Nanobody edits against the UPF0235 protein GQ61_02030

The target is UPF0235 protein GQ61_02030 from Candidatus Nucleicultrix amoebiphila: MKTTKGYKLFIRLTPRSSKDKMGEIIMDREQSYIKIYVRALPEDNKANQALISFLSKTLKVPKSNIDIITGHTSRFKVLEIQGEIKNNLALFNR

The starting nanobody, numbered sequentially along its chain, is: QVQLVESGGGLVQAGGSLRLSCAASGFTSSINRMAWYRQAPGKEREWVAAIDDAGYDTRYADSVKGRFTISRDNAKNTVYLQMNSLKPEDTAVYYCNVKTEVTAGLYASYWGQGTQVTVSA

Co-folded model of the target and the binder:
């Protein structure tokens, strides 16, 4: 048996914030997004790198396991995360 | 424990048909979405088709529209991909993907081991 597990994450990124943090859940066009704030400037490459770094640290997964699948130039992004997010899923259930 | 069991792959001549199946078991919550992806040698994995909960909404990649049909048997927790008018370009490992909601905005995503489809000229 070789079923493998990962995650698909819908986020709305807010750059130029006072700190990197996970925010509230919002609804856009019948899809829920988790707001994530980063200090990095809004240039897509810098903010995207900060987002991946924040998620890597927060969820304790390697950066190489986190990919932005859609929305490279949009605040609304879809990411894939390979592997298990062990006991850190509680960070999403506030 | 969660298991995805794919079947139905094989070798077929161009113009032929195959039907893939993926039986899902061990899920404790409702399956939100079932999908098929494929990966040809040297290429990135690409999405092929998806079917949402209750089987009402189907979507297809442009390259397979009109030739492939995704369907779902909720009683068996099984998703199917009927592949007609197969072309050599359809040669790939086909992967079953199942998503379940962890919380709003976050989905657990499960992958089968894949089944080989080879279409000869």
């Amino acid at each position: 048996m070789k079923t493998t597990k990962g995650y698909k994450l819908f986020i709305r990124l807010t750059p130029r914030s006072s700190k990197d943090k996970m925010g509230e859940i919002i609804m856009d066009r019948e899809q829920s997004y988790i707001k994530i704030y980063v200090r990095a400037l809004p240039e897509d490459n810098k903010a995207n790198q900060a987002l991946i770094s924040f998620l890597s640290k927060t969820l304790k997964v390697p950066k190489s396991n986190i990919d932005i699948i859609t929305g490279h130039t949009s605040r609304f992004k879809v990411l894939e995360i390979q592997g298990e997010i062990k006991n850190n899923l509680a960070l999403f259930n506030r | 424990q969660v298991q995805l069991v794919e079947s139905g792959g094989g070798l077929v001549q161009a113009g032929g048909s195959l039907r893939l199946s993926c039986a899902a078991s061990g899920f404790t919550s409702s399956i939100n979405r079932m999908a098929w992806y494929r990966q040809a040698p040297g290429k990135e994995r690409e999405w092929v088709a998806a079917i949402d909960d209750a089987g009402y909404d189907t979507r297809y990649a442009d390259s397979v529209k009109g030739r492939f049909t995704i369907s779902r048997d909720n009683a068996k927790n099984t998703v199917y991909l009927q592949m007609n008018s197969l072309k050599p370009e359809d040669t790939a490992v086909y992967y079953c993907n199942v998503k379940t909601e962890v919380t709003a905005g976050l989905y657990a995503s499960y992958w089968g081991q894949g089944t080989q489809v080879t279409v000869s000229a």

All structures and outcomes here come from computed predictions, not from measurements of binding.

1. What does G105A/Y107W in CDR3 do to the starting nanobody? Prediction: It stabilizes the complex, and this mutant becomes the template, the best design so far. Both positions keep their backbone hydrogen bonds, 105 with target F10 and 107 with target K8. The new methyl group of A105 meets target Y33 and I34, plausibly filling space that glycine leaves empty. W107 loses the tyrosine's packing against F10, and neither edit can be credited alone.

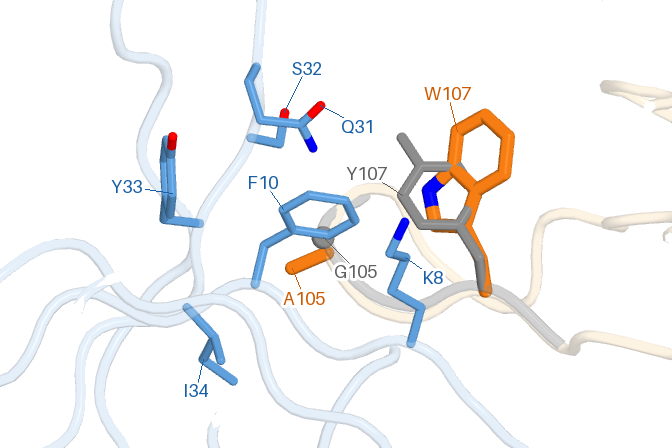
G105A/Y107W near target K8, F10, Y33 and I34, with old side chains in gray, new ones in orange and target residues in blue. In every panel, a dashed line is a polar contact in that particular model; the description keeps to bonds found in a majority of the models.

2. How does A105V/W107P, at the same positions, compare with the template? Prediction: The effect is strongly negative, and the mutant cannot be placed reliably on the target. Proline has no backbone NH to donate, so it probably disrupts the pairing of position 107 with target K8.

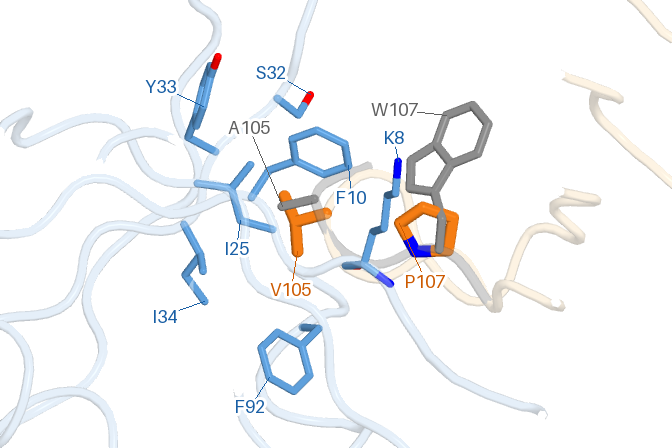
A105V/W107P with target K8, F10, Y33 and I34.

3. What follows from T103V/A105I in CDR3? Prediction: The complex is destabilized. V103 keeps the threonine's contact with target F92 but loses N93. I105 reaches beyond the alanine's neighbors to target I25, S32 and F92, yet touching more need not mean fitting better. Crowding at 105 or the loss of a polar group at 103 could be responsible.

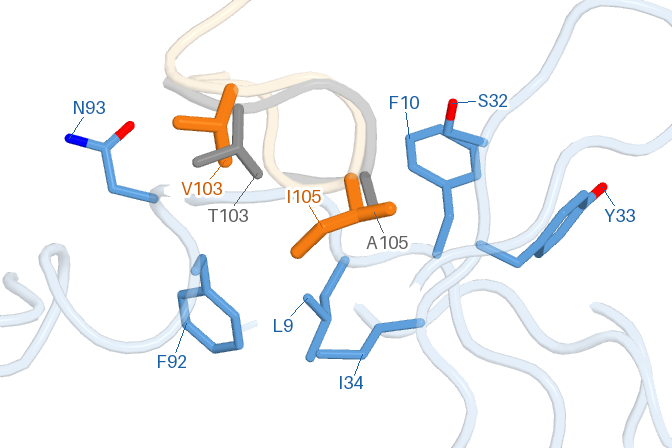
T103V/A105I with target F10, Y33, I34, F92 and N93.

4. How does the template respond to W107Y/A108D in CDR3? Prediction: It suffers a large destabilization, with no dependable binding geometry. The edits restore the starting tyrosine and put a charge where alanine rests against target Y7. There are no reliable new contacts to explain the result.

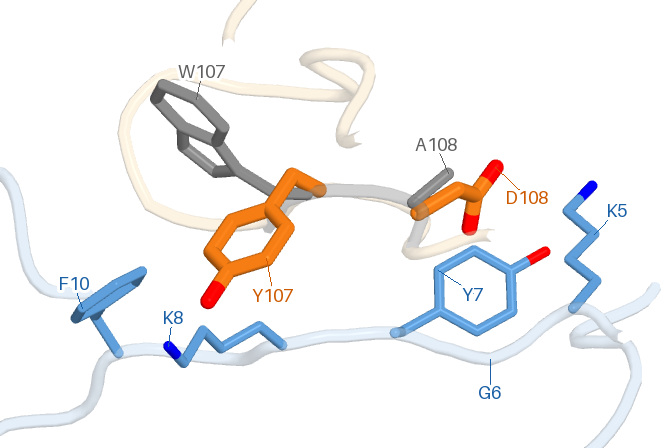
W107Y/A108D, overlaid on the template's pose, with target K5, Y7, K8 and F10.

5. What happens with A105V/A108L, which enlarges two CDR3 alanines? Prediction: The effect is negative. V105 keeps its backbone bond to target F10 and adds contact with L9, I25, S32 and F92, while L108 touches target K5 as well as Y7. As with isoleucine, a branched side chain at 105 may be too bulky, though the leucine could also contribute.

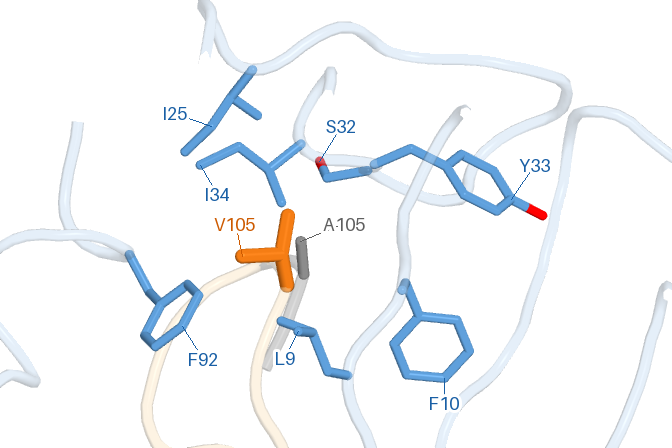
A105V with target L9, F10, I25, Y33, I34 and F92.

6. What is the effect of V102D/Y110K in CDR3? Prediction: The complex is greatly destabilized, and its arrangement becomes uncertain. In the template, V102 lies against target L89, and Y110 against target T3 and K5. An acid beside leucine and a lysine beside another lysine both look like poor matches.

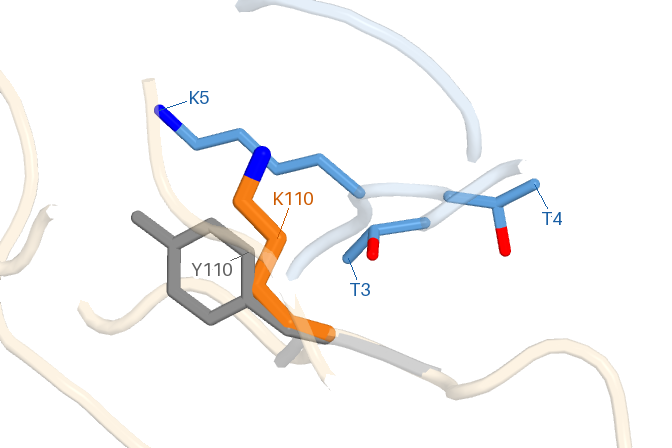
Y110K, overlaid on the template's pose, with target T3, T4 and K5.

7. How does A105L/Y110F in CDR3 fare? Prediction: The effect is strongly negative, leaving no trustworthy model of the complex. Leucine may overfill the alanine's space by target Y33 and I34. Phenylalanine keeps a ring for target T3 and K5 but lacks the hydroxyl, so either edit could matter.

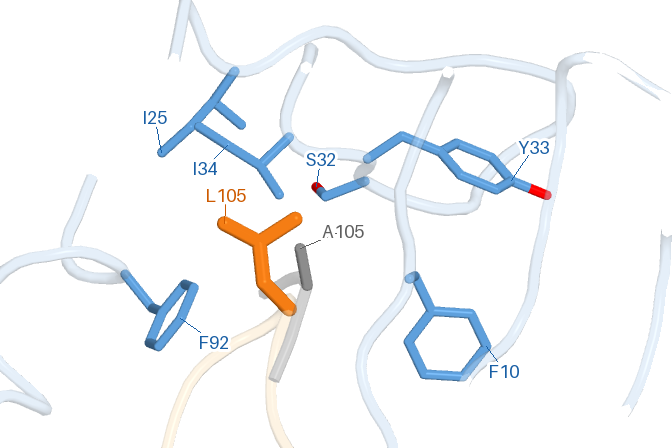
A105L with target F10, I25, Y33, I34 and F92.

8. What does T103Q/A104V in CDR3 do? Prediction: It destabilizes the complex. Q103 stays against target F92 and hydrogen-bonds to the backbone of L89, but gives up N93. V104 leans on target I25, which alanine only grazes. The lost N93 contact may matter, but the contacts offer no clear explanation.

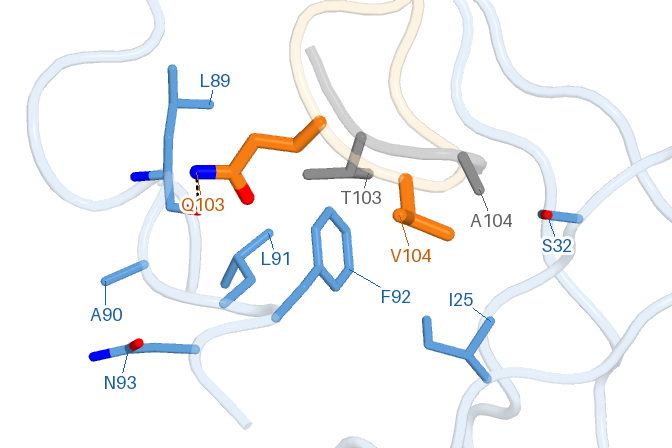
T103Q/A104V with target I25, L89, F92 and N93.

9. How does V102L/A108D in CDR3 compare with the template? Prediction: It is far less stable. L102 retains target L89 and adds Y7, while D108 exchanges contact with Y7 for a salt bridge to target K5. Binder L106 also loses Y7. The larger leucine may disturb packing around that ring, and the salt bridge does not rescue this combination.

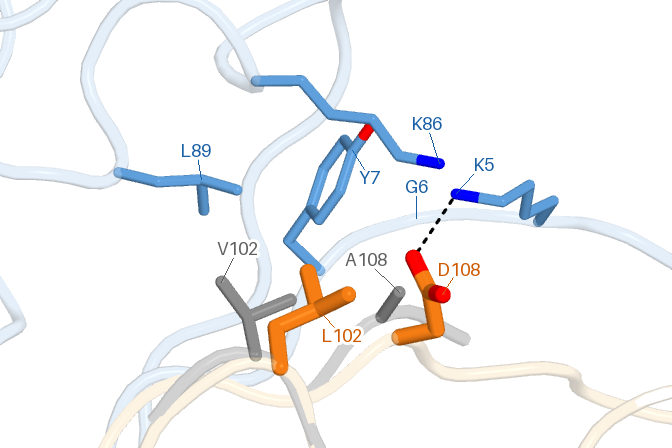
V102L/A108D with target K5, Y7 and L89.

10. What comes of pairing the CDR3 edits T103I/A108D? Prediction: The effect is large and negative, and no convincing placement emerges. Isoleucine removes the hydroxyl near target F92 and N93, and aspartate replaces the methyl beside target Y7. Their separate effects cannot be told apart.

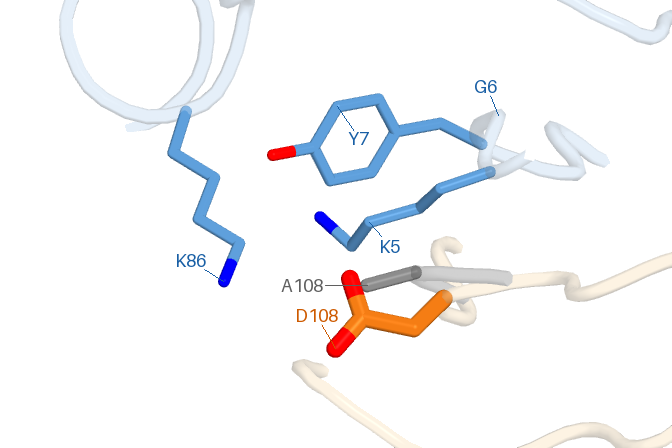
A108D with target K5, G6, Y7 and K86.

11. How do the CDR3 charge changes K99E/T103R affect the template? Prediction: They stabilize the complex, and this mutant becomes the template. Binder K99 sits close to the like charge of target K8, whereas E99 forms a salt bridge with it, plausibly turning repulsion into attraction. R103 keeps contact with target F92 and hydrogen-bonds to N93. The pair comes out ahead even though binder V102 loses target L89 and binder R33 now sits near the positive K8.

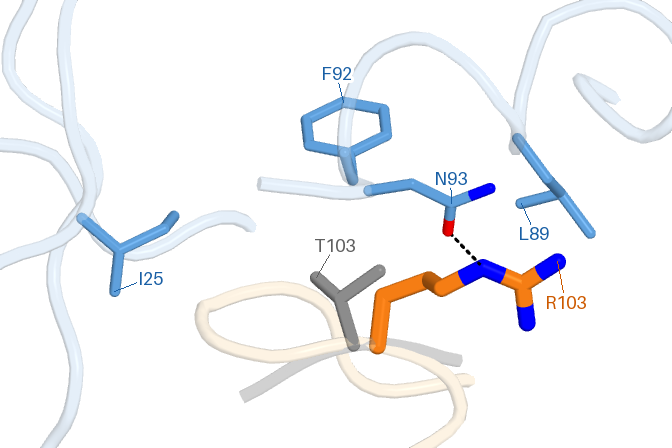
T103R with target I25, L89, F92 and N93.

12. What does R33F/E99M, spanning CDR1 and CDR3, do? Prediction: It strongly destabilizes the complex. Binder F33 makes no lasting contact, and its lack of charge removes the arginine's repulsion with target K8. However, M99 touches K8 without a salt bridge, and binder R103 loses its hydrogen bond to target N93. This suggests that charge pairing at 99 matters more than contact alone.

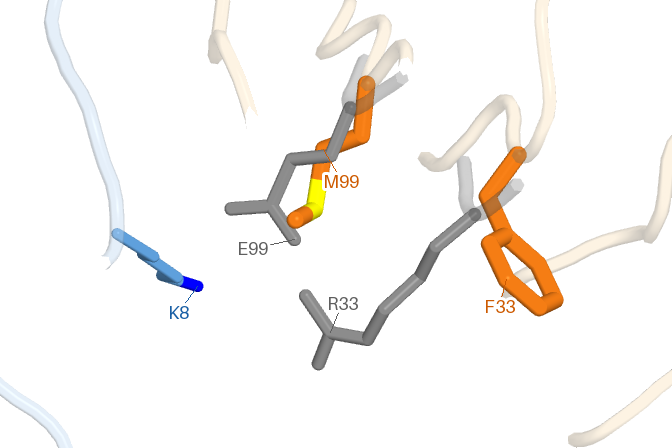
R33F/E99M with target K8.

13. What is the outcome of A105S/Y110F in CDR3? Prediction: The effect is strongly negative, and the binding mode is unresolved. Serine brings a hydroxyl to the alanine's largely nonpolar site by target Y33 and I34. Y110F also appears in mutant 7, which casts suspicion on losing the tyrosine hydroxyl, although both mutants change position 105 too.

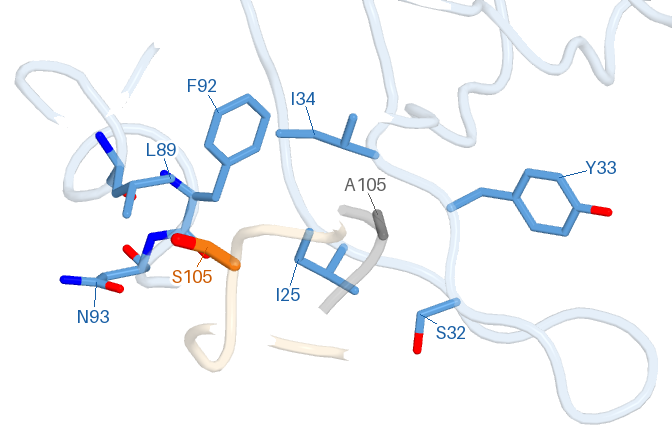
A105S, overlaid on the template's pose, with target I25, S32, Y33, I34 and F92.

14. What if A105G/W107Y returns both positions to their starting residues? Prediction: The complex is destabilized. The backbone bonds to target F10 and K8 persist, and Y107 adds a hydrogen bond to target Q31. Glycine, however, loses the alanine's contact with target S32, Y33 and I34. This agrees with mutant 1 in favoring alanine and tryptophan as a pair.

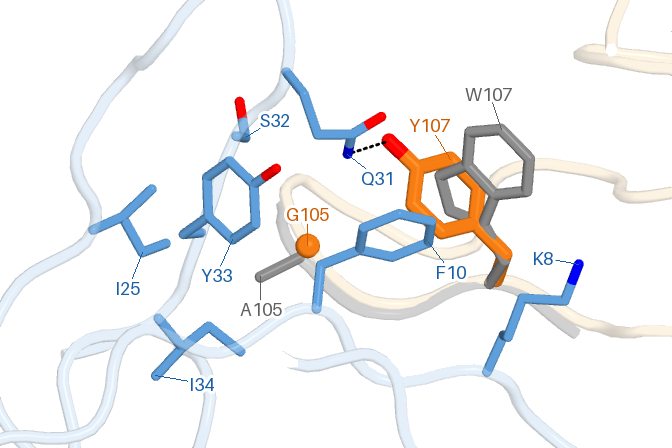
A105G/W107Y with target K8, F10, Q31, Y33 and I34.

15. How does D57E/A108D, spanning CDR2 and CDR3, fare? Prediction: The effect is positive, and this mutant becomes the template. D108 trades the alanine's contact with target Y7 for packing and a salt bridge with K5. E57 approaches the like charge of target E30, hardly an obvious gain over the uninvolved aspartate. Elsewhere, binder R33 hydrogen-bonds to target Q31 instead of sitting near K8, and binder N97 hydrogen-bonds to K8. Since A108D also occurs in the much poorer mutants 4, 9 and 10, its value probably depends on the surrounding sequence.

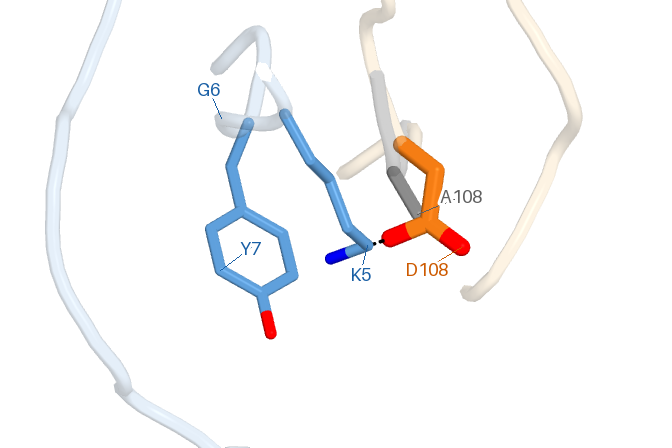
A108D with target K5, G6 and Y7.

16. What does R33K/D108R, in CDR1 and CDR3, do to the template? Prediction: It greatly destabilizes the complex. Binder K33 loses the arginine's hydrogen bond to target Q31. R108 gains a hydrogen bond to target Y7 and a salt bridge to E84, but places positive charge beside K5, where aspartate forms a salt bridge. That reversal is a likely cost, as is the loss of binder N97's bond to target K8.

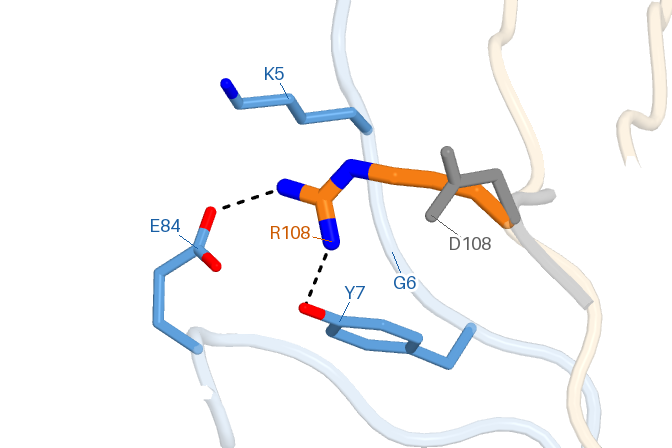
D108R with target K5, Y7 and E84.

17. What results from R33M/Y110T, in CDR1 and CDR3? Prediction: The effect is strongly negative, with no credible docking arrangement. Methionine cannot reproduce the arginine's hydrogen bond to target Q31, and threonine probably covers less of target T3 and K5 than tyrosine does.

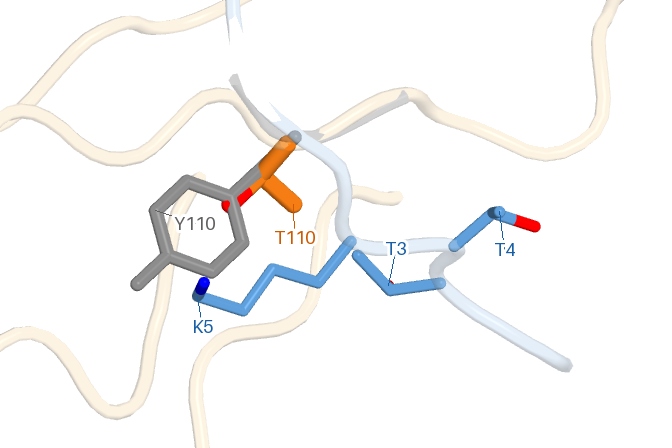
Y110T, overlaid on the template's pose, with target T3, T4 and K5.

The best design overall is mutant 15, which carries D57E/K99E/T103R/G105A/Y107W/A108D. It is predicted to form a far more stable complex than the starting nanobody, with a confidently modelled interface: QVQLVESGGGLVQAGGSLRLSCAASGFTSSINRMAWYRQAPGKEREWVAAIDDAGYETRYADSVKGRFTISRDNAKNTVYLQMNSLKPEDTAVYYCNVETEVRAALWDSYWGQGTQVTVSA

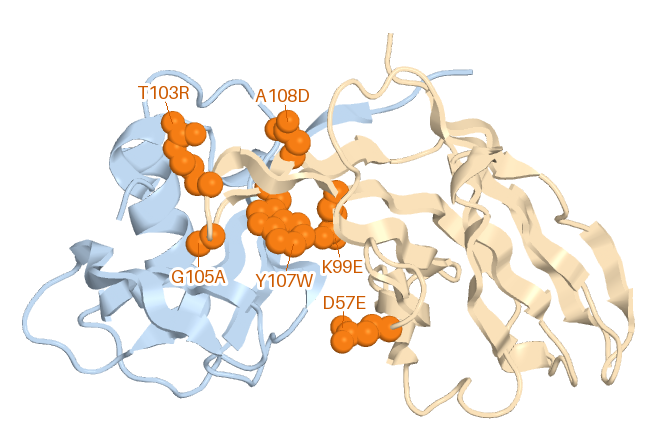
The final complex, with the target in pale blue, the binder in pale orange and side chains that differ from the start as orange spheres.

The predictions favor a binder whose CDR3 and adjoining framework pair with a target strand, through backbone bonds from binder positions 105, 107, 109 and 111 to target F10, K8, G6 and T4. Along this stretch, they favor a small alanine at 105 against target Y33 and I34, together with tryptophan at 107. Hydrophobic L106 rests among target Y7, L9, I85 and F92, and tyrosine at 110 covers target T3 and K5.

Around that core, the predictions favor acids facing the target's lysines: E99 for K8 and, in the final sequence context, D108 for K5. Arginines supply hydrogen bonds, from binder 103 to target N93 and from binder 33 to target Q31. They disfavor the mutants with bulk at 105, proline at 107, positive charge at 108, or replacements for V102 or Y110. Because the edits come in pairs, these preferences for individual residues remain inferences.